Scientist: The surface this binder covers is mostly loops, with several arginines set among aromatic and aliphatic side chains. It belongs to chloroplastic uroporphyrinogen decarboxylase 1 (HEME1) from Arabidopsis thaliana.

The target sequence is: SSSSSDPLLVKAAKGQAISRPPAWMMRQAGRYMAVYQKLAKKHPSFRERSENTDLIVEISLQPWQAFRPDGVIIFSDILTPLPAFGVPFDIEEVKGPVIQSPIRTEEDMKRLHPIDFEKLQFVGDSLKILRREVGEHAAVLGFVGAPWTIATYIVEGGTTRTYTVIKNMCHTAPDVLRALLSHLTKAITEYVVYQVEHGAHCIQIFDSWGGQLTPEMWERWSKPYIEEIIHAVKKRCPDTPIVFYINGNGGLLERMKGTGADVIGLDWTVDMADGRRRLGSEVSVQGNVDPAYLFSPLPALTEEIERVVKCAGPKGHILNLGHGVLVGTPEEAVAHFFETARNLDYQTLFQNHVPAEKAEPELVV

The starting minibinder, 82 residues long, is: SDLTQRLEELLQRFWQLVDEIRRLMREGVSPEEIQRLLDEIEKLFEELENIATQLGNPELAFNIEELFDYIMELLASLQSRL

How do they meet?

Colleague: Every structure and binding effect we discuss is computed, not measured. The binder's third helix supplies most of the interface, helped by W15 and R22 on helix 1 and E49 and T53 on helix 2. Each trial modifies the best design so far, the incumbent, and is compared with it.

Scientist: What does N63D+E73Y do?

Colleague: The predicted effect is strongly positive, and this becomes the incumbent. On helix 3, D63 keeps the asparagine's contact with target V327 and adds a salt bridge to target R31. Y73 lies against target N247 and G248, whereas the glutamate hydrogen-bonds to target W268 near the negatively charged D267. Better charge matching may explain the gain, but the substitutions' shares cannot be separated here.

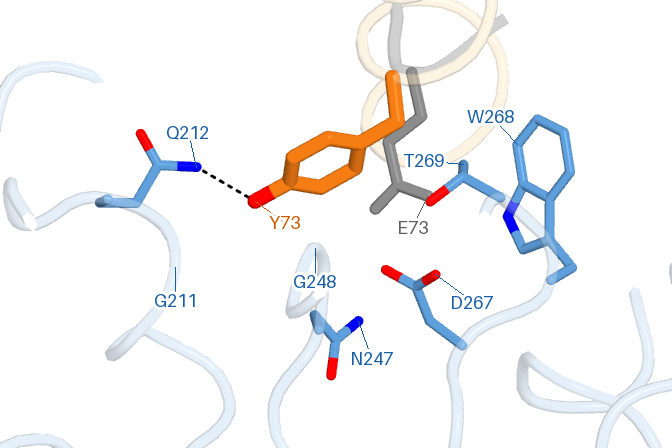
E73Y near target N247, G248, D267 and W268, with the old side chain gray, the new one orange and target residues blue. Each close-up shows one of several predicted models, with close polar atoms joined by dashes; the text follows the consensus of the predictions, so the two can differ.

Scientist: And E49Q, on helix 2?

Colleague: Its predicted effect is neutral, so the incumbent stays. Glutamine gives up the salt bridge to target R161, and binder N57 loses a backbone hydrogen bond with target E93. Both interactions seem dispensable in this setting.

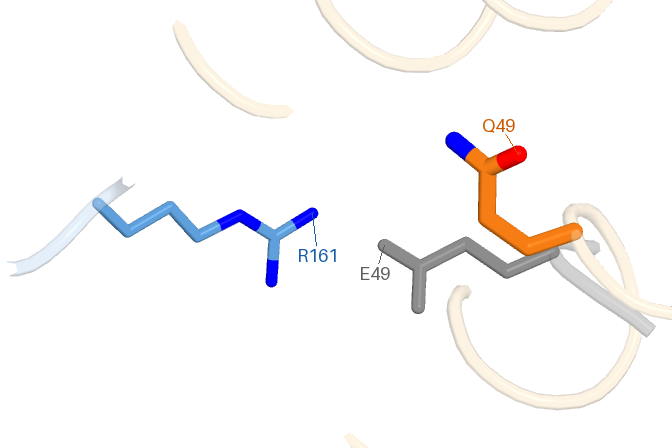
E49Q beside target R161.

Scientist: What about Y73Q?

Colleague: That has a positive predicted effect and is carried forward. Glutamine trades the tyrosine's contacts with target N247 and G248 for packing and a hydrogen bond with W268. A slimmer polar side chain may suit this spot better than a ring.

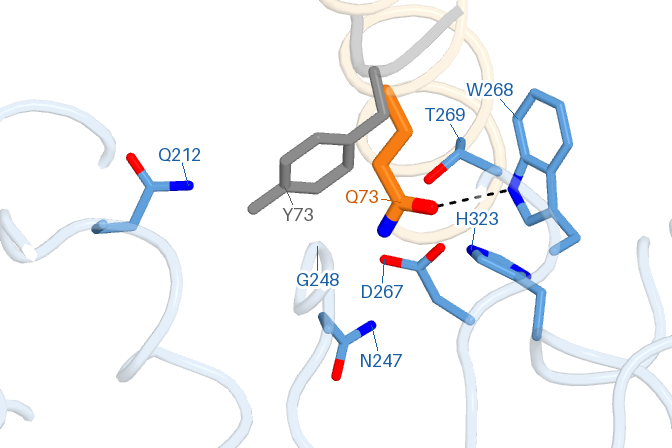
Y73Q among target N247, G248, D267 and W268.

Scientist: How does N57D+Q73E fare?

Colleague: The prediction is neutral, and neither is kept. In a binder loop, D57 makes a backbone hydrogen bond with target E93, which the asparagine only grazes. E73 retains the bond to target W268 and reaches T269, but brings its charge near D267. Gains and costs may cancel, or all may be small.

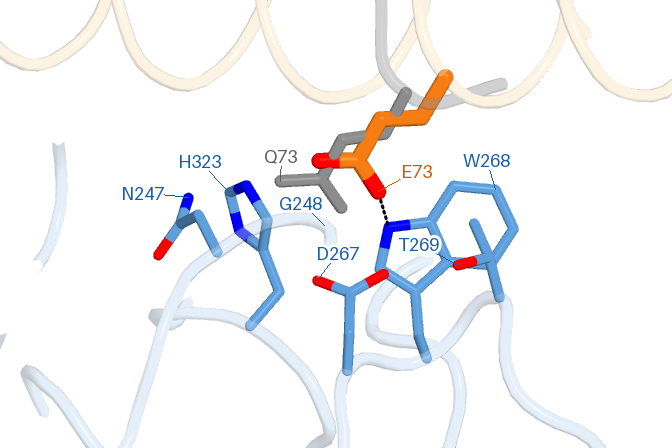
Q73E with target D267, W268 and T269.

Scientist: Suppose the substitutions are D39K+F62E?

Colleague: Essentially no change is predicted, leaving the incumbent in place. Position 39, on helix 2, has no lasting target contact with either side chain. On helix 3, glutamate replaces the phenylalanine's packing against target R27 with a salt bridge. Arginine can partner either a ring or an acid, so this may be an even exchange.

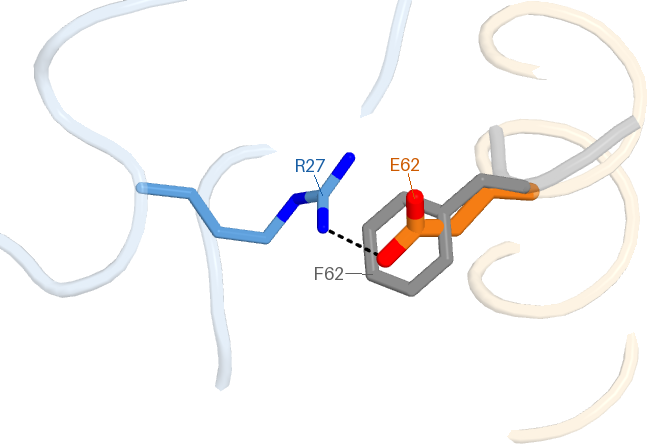
F62E next to target R27.

Scientist: What happens with E65L+Q73E?

Colleague: The predicted effect is again neutral, and the pair is set aside. Position 65, on helix 3, swaps a salt bridge with target R161 for nonpolar contact with W209, while binder E42 pairs with that arginine, perhaps compensating. E73 keeps the hydrogen bond to target W268 and adds one to the G248 backbone, though it sits near D267.

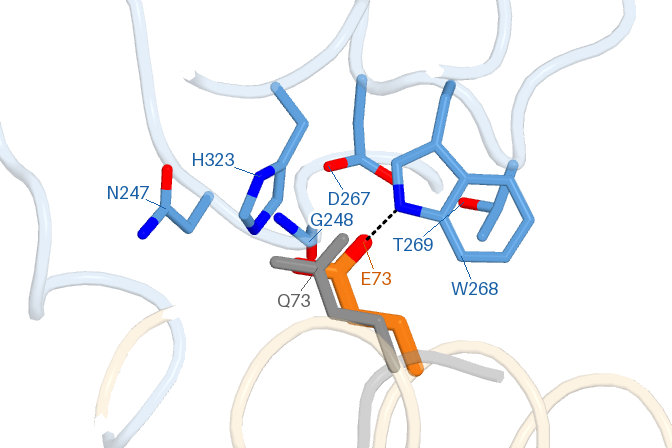
Q73E alongside target G248, D267 and W268.

Scientist: And F62R+Q73E?

Colleague: The incumbent holds, with a neutral predicted effect. Like the phenylalanine, R62 rests against target R27, and a salt bridge to target D77 may offset the repulsion between arginines. E73 again bonds to target G248 and W268 close to D267. Elsewhere, binder E66 gains a salt bridge to target R27, while binder D69 loses hydrogen bonds to target N247 and H323.

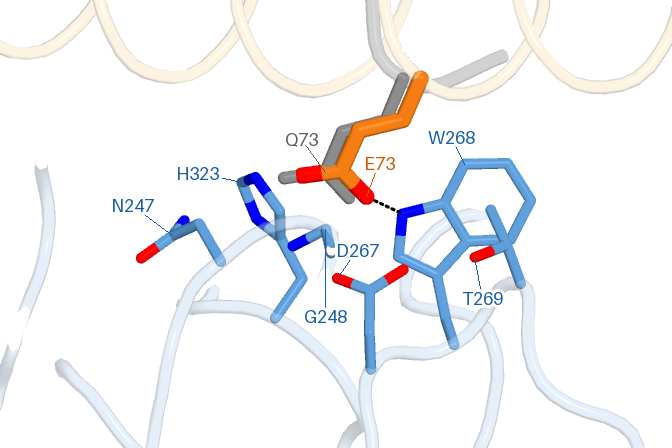
Q73E near target N247, G248, W268 and H323.

Scientist: What comes of E66M, on helix 3?

Colleague: A slightly positive predicted effect, enough to make it the incumbent. Methionine keeps the glutamate's contact with target H323 but leaves R27, and binder D69 loses its hydrogen bond to target N247. These contacts don't explain the small gain.

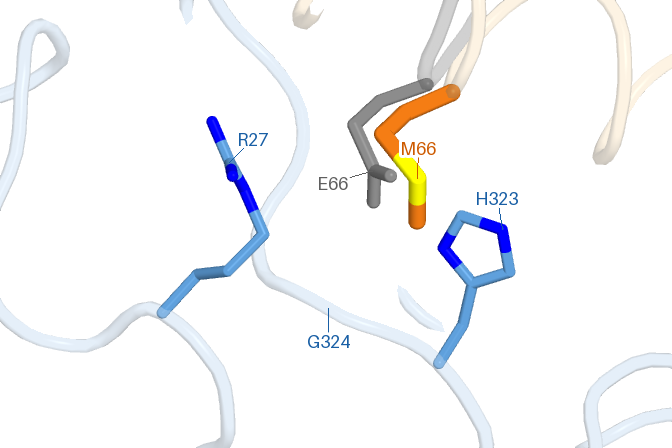
E66M with target R27, H323 and G324.

Scientist: How about F62L+M66E+Q73E?

Colleague: The predicted effect is negative, so none is adopted. L62 loses the ring's packing against target R27 and merely brushes R31. E66 forms a salt bridge with target R27, and E73 keeps the bond to target W268 while approaching the like-charged D267. Losing the contact at 62 is a plausible cost, although this trial doesn't isolate it.

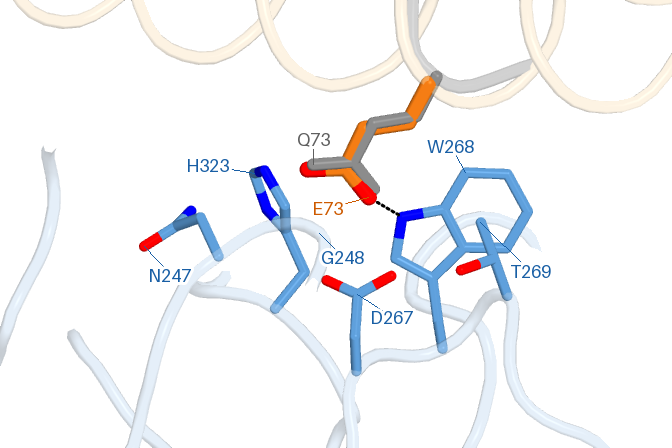
Q73E beside target D267 and W268.

Scientist: And D19K+M66E+Q73E?

Colleague: Here the predicted effect is slightly positive, and all three enter the incumbent. Neither aspartate nor lysine at 19, on helix 1, consistently touches the target. E66 lies against target H323 as the methionine does, and E73 keeps the bond to target W268, again near D267. The contacts offer no clear reason for the improvement. Lysine might act through overall charge or the binder's own helix stability, but that is conjecture.

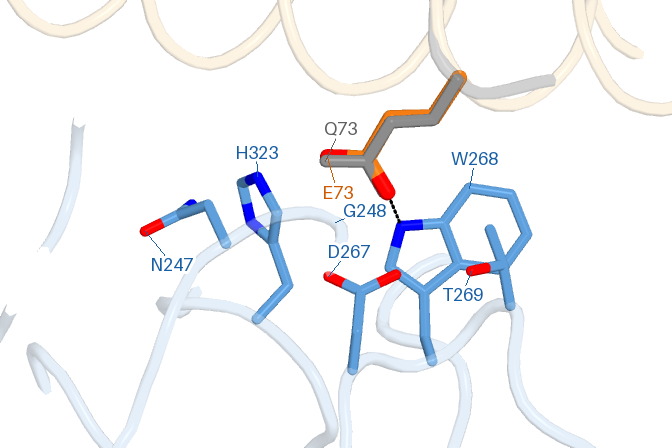
Q73E among target D267, W268, T269 and H323.

Scientist: What does K19D+E49M give?

Colleague: A negative predicted effect, so the incumbent stands. Position 19 remains out of contact. M49 drops the salt bridge to target R161, which binder E42 takes up, and binder W15 and F62 lose contact with target A292 and R27, respectively. Since E49Q breaks the same bridge without a penalty, that loss alone is an unlikely explanation.

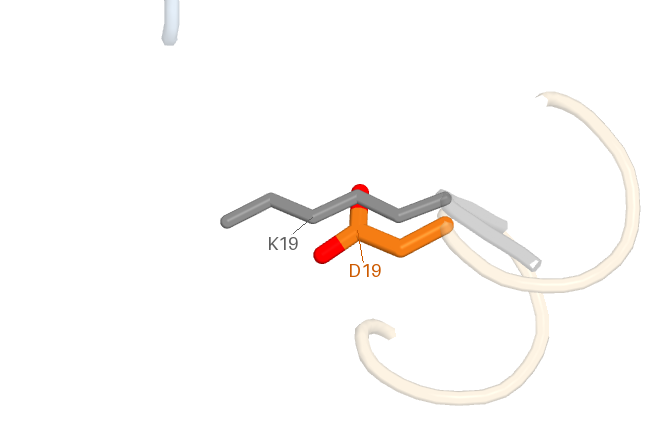
K19D, with no target residue close enough to be drawn.

Scientist: What about Q12L+K19D, both on helix 1?

Colleague: The predicted effect is negative, and the pair is discarded. Neither position engages the target before or after. Binder Y70 and E73 actually gain contacts, with target A292 and T269 respectively, so the interface doesn't account for the decline.

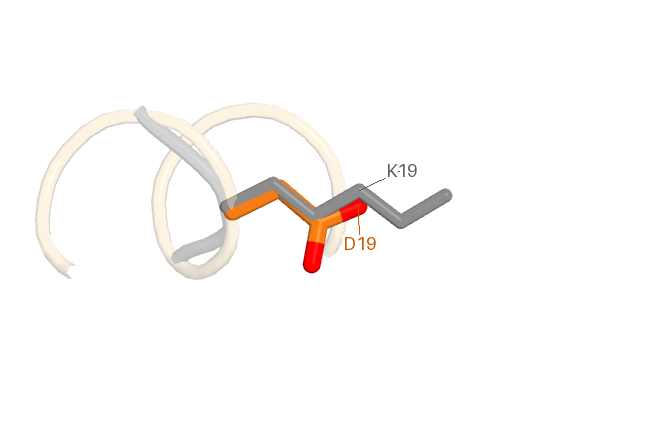
K19D on the binder, with no target residue near enough to show.

Scientist: How does K19D+F62M compare?

Colleague: It comes out negative in the prediction and isn't kept. Position 19 still has no target partner, while M62 settles against target F46 instead of R27. Binder R22 loses its salt bridge to target D290, and binder D69 its hydrogen bond to target H323. Those losses may matter, as may the charge reversal at 19.

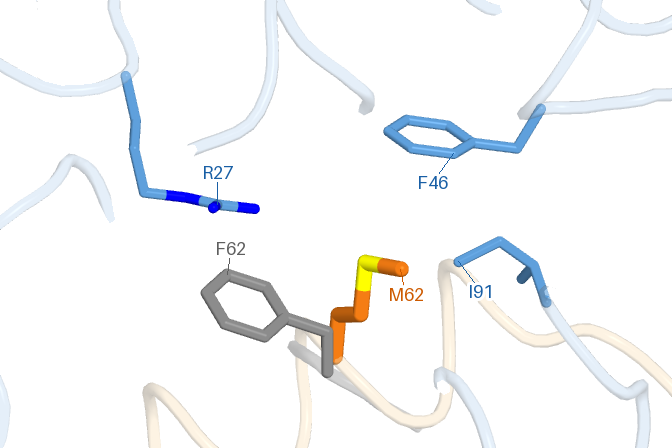
F62M amid target R27, F46 and I91.

Scientist: And K19D+T53E?

Colleague: The incumbent remains, because the predicted effect is negative. On helix 2, glutamate touches target V94 just as threonine does, and position 19 stays clear of the target. Binder E59 and D63 even gain interactions with target R31. A charge beside valine could be unfavorable, but K19D recurs in four negative trials, which suggests a shared cause.

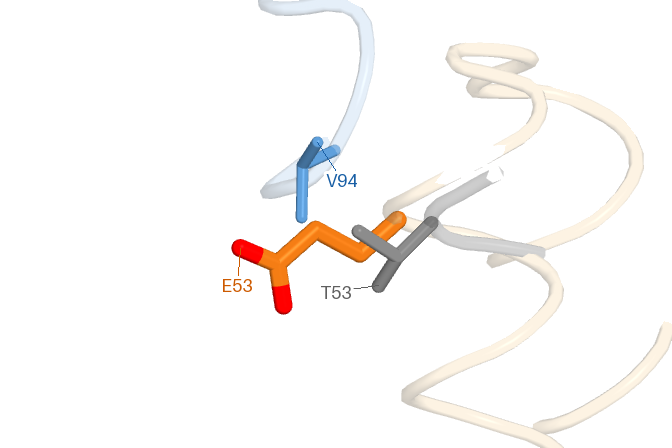
T53E beside target V94.

Scientist: Which design is best overall?

Colleague: The incumbent from the tenth trial: SDLTQRLEELLQRFWQLVKEIRRLMREGVSPEEIQRLLDEIEKLFEELENIATQLGNPELAFDIEELFDYIMELLASLQSRL

Positions 66 and 73 are back to glutamate, so it differs from the start only by D19K+N63D. Together their predicted effect is strongly positive, and the interface is modelled with confidence. Neither is tried as a lone substitution.

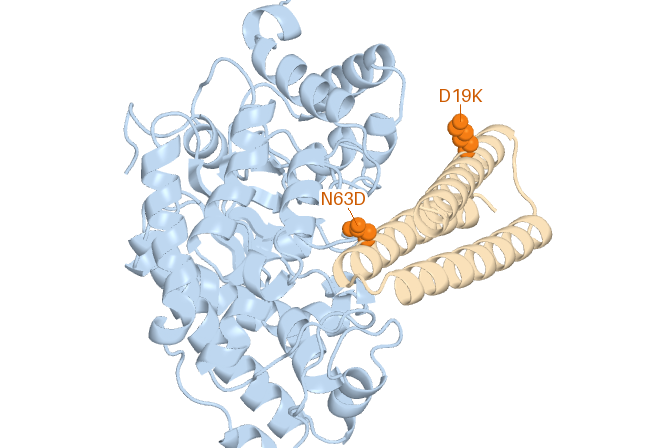
The whole final complex, with the target pale blue, the binder pale orange and side chains that differ from the start as orange spheres.

Scientist: So what does this target want from a binder?

Colleague: The predictions favor a helix that offers acids to the target's arginines and nonpolar side chains to its hydrophobic patches. Binder D63 pairs with target R27 and R31, E59 with target R49, and E65 with target R161. Binder W15, L67, Y70 and L74 cover the region around target W268, F295, L326 and V327, while binder R22 and Y70 bond to target D290. Those five positions are never varied, so their importance is inferred from structure alone.

At 62, phenylalanine, glutamate and arginine all engage target R27 and appear acceptable. Leucine and methionine leave it and occur only in poorer designs, albeit with other substitutions. At 73, the predictions favor a polar side chain that hydrogen-bonds to target W268: glutamine beats tyrosine, and glutamate seems tolerated. Position 66 accepts glutamate or methionine against target H323, with a slight edge for methionine when changed alone, and 49 can do without its charge. Away from the interface, the predictions favor designs that keep lysine at 19 and avoid returning it to aspartate.